The target is a DUF7660 domain-containing protein from Pseudomonas.

Target sequence: MATDLYALAEQVEDEAGFLRFLAALAADWEEDRRLAAANPPKPFGPSPLGWENGSIGGFLDAAATWGEDSRDGLPGYSRPENAWRRAAQLMLAGKFYE

Starting minibinder: SLARLRRAFERLAREALRRGGLSEAEARAFYRNAKRDGASLSEIYVVARSVREELGLDPAYREFIKVKKEMRREERRARQ

Predicted complex (target, then binder):
């Protein structure tokens, strides 16, 4: 059963929660790579679990850009005051944002 | 509106498929026009992704995203 990374990020309240989230995000990447290797996606197609950014530079740029775009919130997203939760959400955006 | 924005991107992406590619100038024009018409960056992203997912126009999506990132970086630099 796939991990709901969105819900997990929303539940982060402290460093321990952030570290658990980060480990879950890393595991999601590993599973995505395993699934893609077993059944390669079409050229230019999406990855199995929705990873849009497959390089360190791309991941970091995506997180930073989403962070700028969401500073004051977005439709469906309220910026939390908790810095660890916000950080988890930035890391999650590194996966999908473009 | 988002519906109008989506239809404009879909038309662009289908024409790009017929010609064998999306030009940088066309992508830049789309981005500029969307922002002029009041679309946020997240709205532009959602529209492009939606067209990709529903209609399978992945090559046009990828070229547009590349150009969008370049224009965003240019805008960031211009504010500094």
């Amino acid at each position: 059963m796939a991990t709901d990374l969105y819900a997990l990020a929303e539940q982060v309240e402290d460093e321990a929660g952030f570290l658990r989230f980060l480990a879950a995000l890393a595991a999601d990447w590993e599973e995505d790579r395993r699934l893609a290797a077993a059944n390669p996606p079409k050229p230019f197609g999406p990855s199995p679990l929705g990873w849009e950014n497959g390089s360190i530079g791309g991941f970091l740029d995506a997180a930073a850009t989403w962070g700028e775009d969401s500073r004051d919130g977005l439709p469906g997203y309220s910026r939390p005051e908790n810095a660890w939760r916000r950080a988890a959400q930035l890391m999650l955006a590194g996966k999908f944002y473009e | 509106s988002l519906a109008r924005l989506r239809r404009a991107f879909e038309r662009l992406a289908r024409e790009a498929l017929r010609r064998g590619g999306l030009s940088e100038a066309e992508a830049r024009a789309f981005y500029r026009n969307a922002k002029r018409d009041g679309a946020s960056l997240s709205e532009i992203y959602v529209v492009a992704r939606s067209v990709r997912e529903e209609l399978g126009l992945d090559p046009a999506y990828r070229e547009f995203i590349k150009v969008k990132k370049e224009m965003r970086r240019e805008e960031r630099r211009a504010r500094q």

All structures and binding effects described here were predicted by computation, and none was measured.

The first design carried p.Arg73Ile in the binder's helix 4, and the predicted effect was negative. Arg73 had only grazed target Asp61, yet with isoleucine the binder could not be placed reliably. Losing a positive charge near an acidic residue may have mattered even without close contact. The starting sequence remained the incumbent, the best design so far.

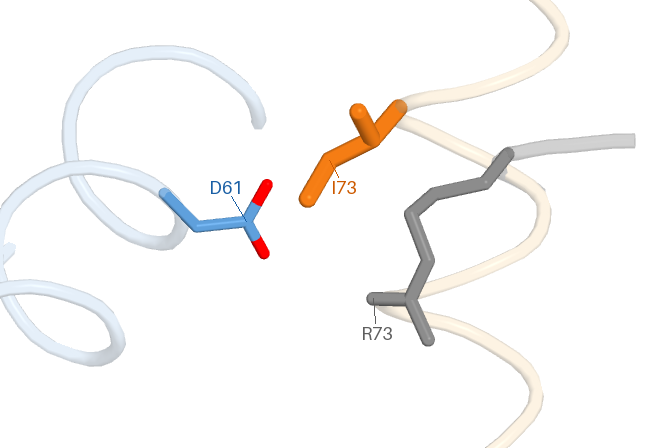
The p.Arg73Ile change beside target Asp61, with the old side chain in gray, the new one in orange and the target's residues in blue. The close-ups each come from a single predicted structure, whose polar contacts are dashed; a bond that most other predictions lack is treated as absent in the text.

Also in helix 4, p.Arg62Glu was predicted to diminish binding. Arg62 had rested against target Phe44 and formed salt bridges with target Glu52 and Glu98. Glutamate probably turned that attraction into repulsion, and no dependable complex emerged, so the arginine stayed.

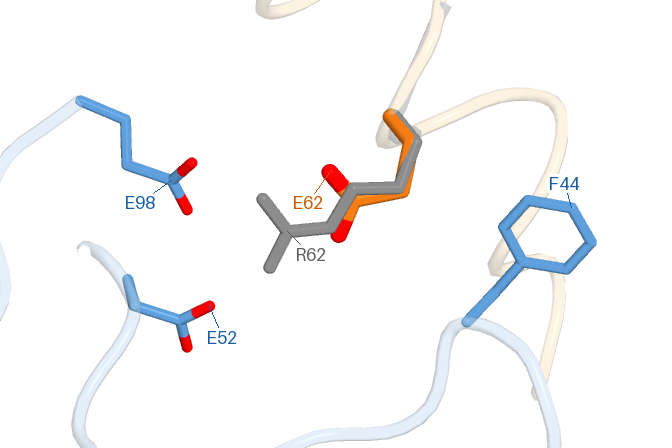
The p.Arg62Glu variant laid onto the earlier design's pose, with target Phe44, Glu52 and Glu98.

With p.Pro59Arg, near the start of helix 4, the design was expected to be a much stronger binder, and it became the incumbent. Arginine lay against target Phe44, just as proline had. The gains appeared elsewhere: binder Asp58 now met target Gly45, and binder Lys69 formed a salt bridge with target Glu98. Replacing the rigid proline may have let the helix settle differently, and the added charge may have suited this acidic surface.

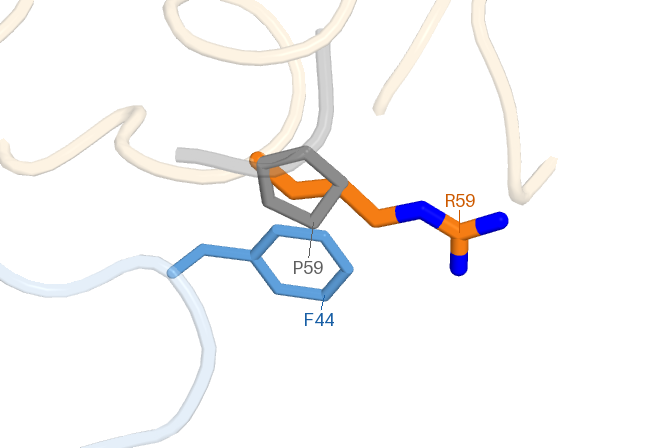
The p.Pro59Arg change next to target Phe44.

The change p.Ile65Asn left predicted binding about the same and was not kept. Both side chains reached from helix 4 to target Glu98, so this contact apparently did not need a hydrophobic residue. Binder Leu41 gained contact with target Asp69, and binder Arg62 gained hydrogen bonds to the backbone of target Phe44 and Gly45, without any net benefit.

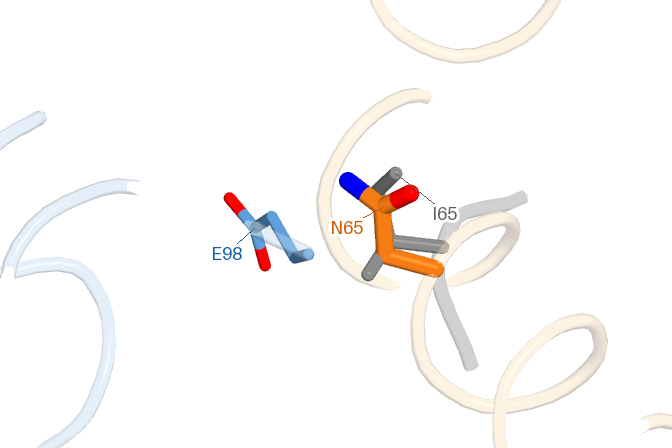
The p.Ile65Asn change beside target Glu98.

In helix 3, p.Ser42Trp was predicted to boost binding and was carried forward. The small serine had only skimmed target Asp69, Leu74 and Tyr97, whereas tryptophan nestled against target Leu74, Pro75 and Tyr97. These loop residues offer a largely nonpolar patch, which the broad indole ring could plausibly shield from water.

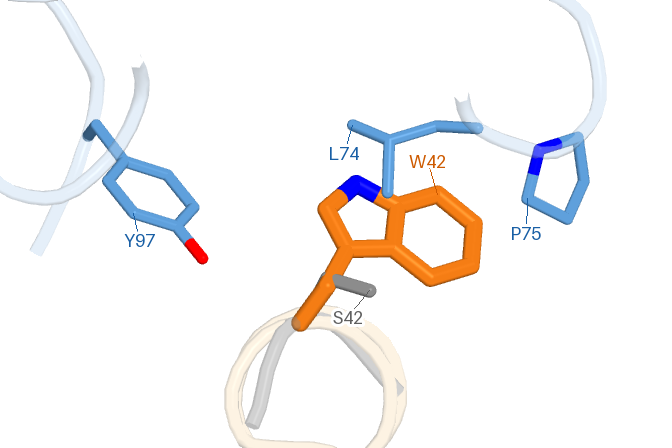
The p.Ser42Trp change with target Leu74, Pro75 and Tyr97.

For p.Arg52Glu, further along helix 3, the predicted effect was strongly negative. The binder's Arg52 had formed a salt bridge with the target's Glu52, which happens to share its number. The variant had no trustworthy bound arrangement, probably because it would bring like charges face to face. The incumbent stood.

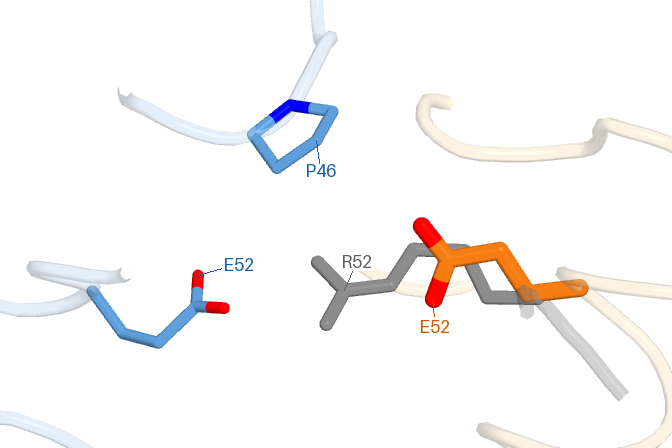
The p.Arg52Glu variant superimposed on the earlier design's pose, with target Pro46 and Glu52.

A design with p.Trp42Met was expected to be a weaker binder, so tryptophan was retained. Methionine still reached target Leu74 and Tyr97 but lost Pro75. Taken with the serine result, this suggested that the patch favored a wide, flat ring over a small or slender side chain.

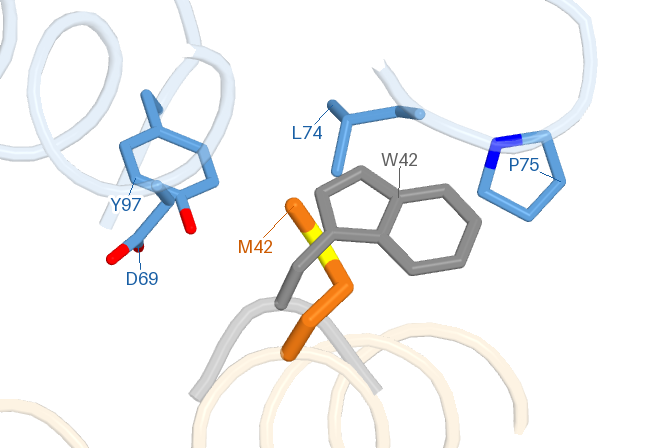
The p.Trp42Met change among target Asp69, Leu74, Pro75 and Tyr97.

Back in helix 4, p.Tyr61Asn was predicted to diminish binding sharply and was set aside. Tyr61 had both leaned on target Glu98 and hydrogen-bonded to it. With asparagine, the binder's placement became uncertain. An amide can donate hydrogen bonds, but this one was probably too short to stand in for tyrosine.

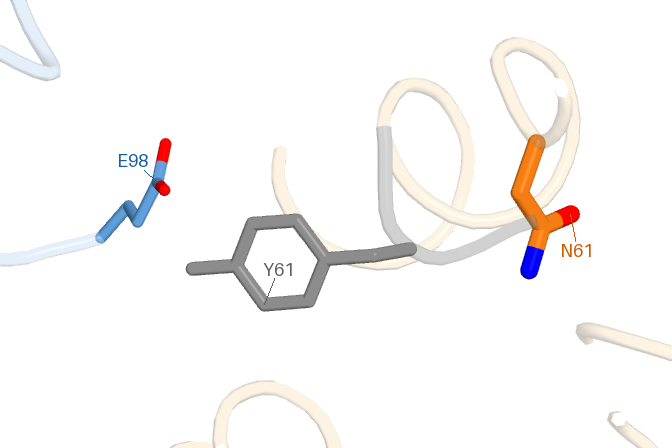
The p.Tyr61Asn variant overlaid on the earlier design's pose, beside target Glu98.

At the same position, p.Tyr61Phe had a strongly negative predicted effect, and tyrosine again stayed. Phenylalanine keeps the ring and lacks only the hydroxyl, yet it too gave no convincing complex. That pointed to the hydrogen bond with target Glu98 as an important part of tyrosine's contribution.

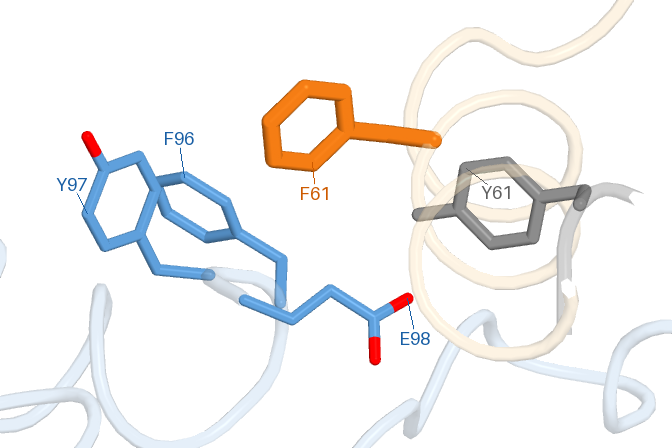
The p.Tyr61Phe variant laid onto the earlier design's pose, with target Phe96, Tyr97 and Glu98.

The design carrying p.Lys69Tyr, in the middle of helix 4, was expected to be a far weaker binder and was dropped. Lys69 had hydrogen-bonded to target Asn53 while lying along target Glu98 and pairing with its charge. The tyrosine variant could not be positioned with confidence, perhaps because of the lost charge, the bulky ring or both.

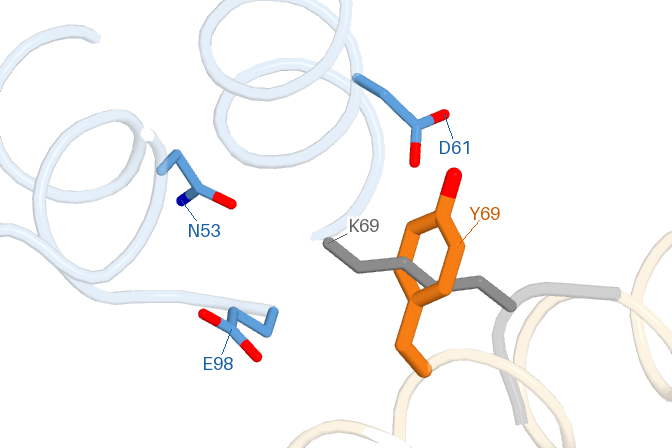
The p.Lys69Tyr change near target Asn53, Asp61 and Glu98.

Next, p.Arg59Thr was predicted to diminish binding greatly, leaving the incumbent in place. Threonine still touched target Phe44, but the contact between binder Asp58 and target Gly45 disappeared. Simply being rid of proline was therefore unlikely to explain arginine's advantage. Its length, charge or greater tendency to form a helix might have set it apart from both alternatives.

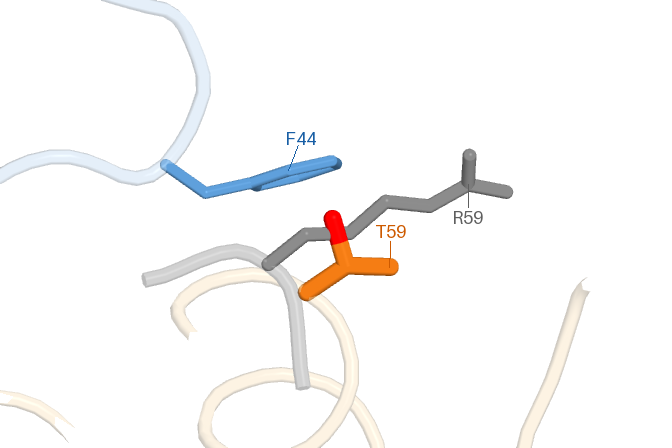
The p.Arg59Thr change next to target Phe44.

The predicted effect of p.Leu41Ala, in helix 3, was positive, and this design became the incumbent. Leucine and alanine alike made only glancing contact with target Asp69 and Tyr97. Over in helix 4, binder Arg79 gained a salt bridge with target Glu68, while binder Arg72 lost its own bridge to that residue and its contact with target Thr65. A small shift in seating was possible, but the contacts did not clearly explain the improvement.

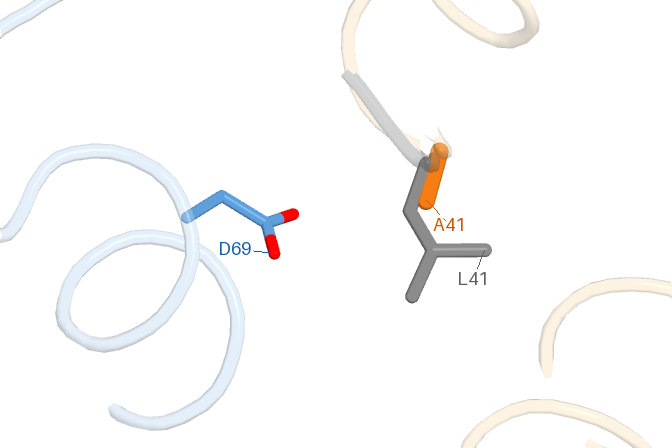
The p.Leu41Ala change beside target Asp69.

Toward the end of helix 4, p.Arg76Ala had an essentially neutral predicted effect and was not adopted. Arg76 had formed salt bridges with target Asp61 and Glu68 and a hydrogen bond to target Thr65. Alanine made no lasting contact, and the bridge from binder Arg79 to target Glu68 vanished too. Those pairings may have been worth little in competition with water, or alanine's preference for helices may have offset their loss.

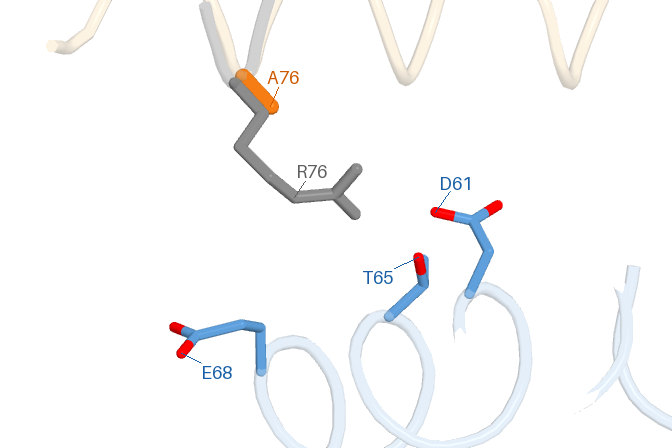
The p.Arg76Ala change with target Asp61, Thr65 and Glu68.

With p.Lys69Phe, the design was expected to be a much weaker binder, and lysine was kept. Phenylalanine could supply neither the hydrogen bond to target Asn53 nor the salt bridge to target Glu98, and no reliable bound structure was obtained. Rings with and without a hydroxyl had now fared poorly here, suggesting a preference for a flexible, positively charged side chain.

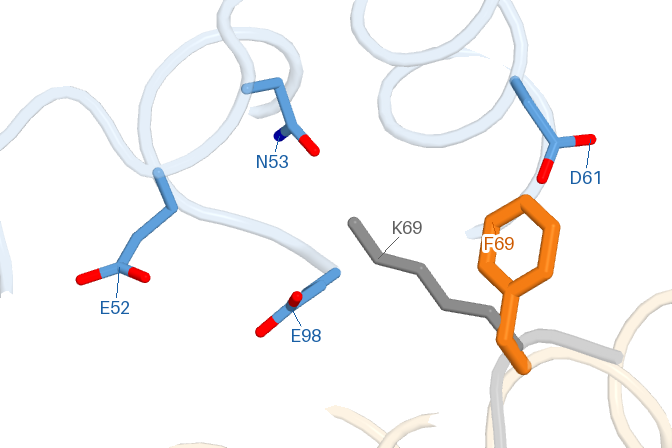
The p.Lys69Phe change among target Glu52, Asn53, Asp61 and Glu98.

In helix 3, p.Tyr45Met was predicted neither to boost nor to diminish binding appreciably, so the incumbent held. Methionine preserved the contacts with target Tyr97 and Glu98 but lost tyrosine's hydrogen bond to the backbone of target Phe96. Binder Arg49 may have compensated, since it bonded to that backbone, met target Glu52 and formed a salt bridge with target Glu98.

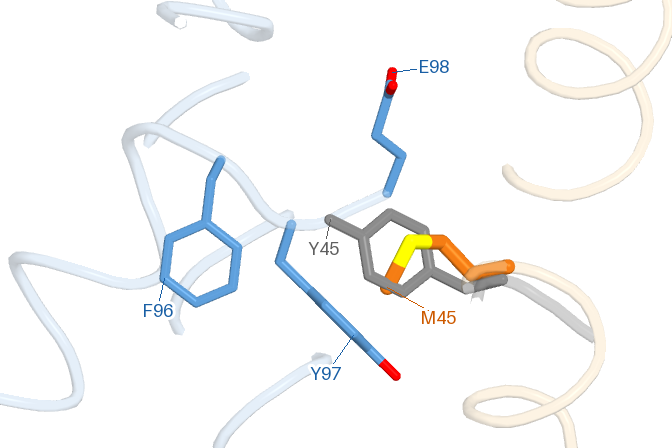
The p.Tyr45Met change beside target Phe96, Tyr97 and Glu98.

One residue along, p.Val46Lys made little difference to expected binding and was not carried forward. Neither valine nor lysine engaged the target consistently, although binder Arg49 gained a salt bridge with target Glu52. Extra positive charge apparently offered little at a position without a partner.

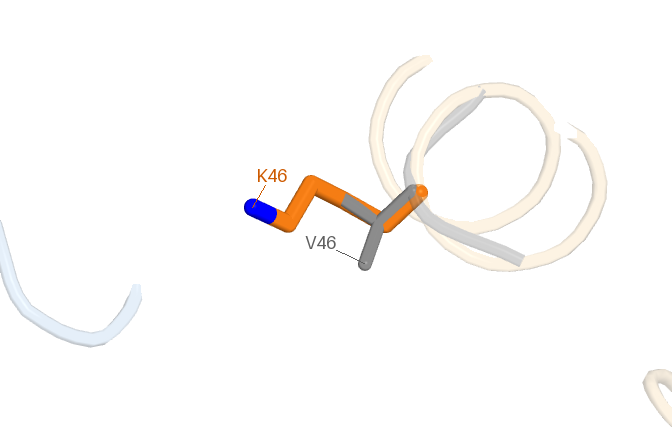
The p.Val46Lys change, with no target residue close enough to be drawn.

The best design overall combined p.Leu41Ala, p.Ser42Trp and p.Pro59Arg. It was expected to be a much stronger binder than the starting sequence, and its interface was predicted with confidence.

Final minibinder: SLARLRRAFERLAREALRRGGLSEAEARAFYRNAKRDGASAWEIYVVARSVREELGLDRAYREFIKVKKEMRREERRARQ

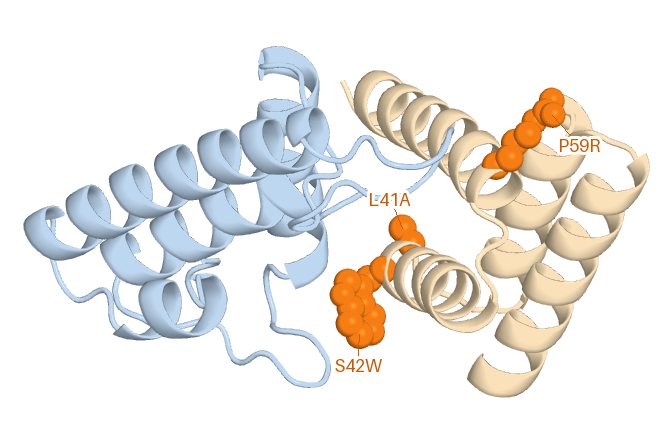
The whole final complex, with the target in pale blue, the binder in pale orange and the side chains that differ from the start as orange spheres.

Against this target, the predictions favored well-placed positive charges and hydrogen-bond donors around the target's loop residues Glu52 and Glu98. On the binder, that meant arginine at 52 and 62, lysine at 69 and tyrosine, with its hydroxyl, at 61. They also favored arginine at 59 against target Phe44, a small alanine at 41, and tryptophan at 42 across target Leu74, Pro75 and Tyr97. Arginine was preferred to isoleucine at binder position 73, near target Asp61, while binder positions 45, 46, 65 and 76 each tolerated the one replacement tried. By these predictions, the binder changes to avoid were acidic residues facing the target's glutamates, aromatic rings at 69, loss of tyrosine's hydroxyl or reach at 61, proline or threonine at 59, and side chains at 42 too small to span the nonpolar patch.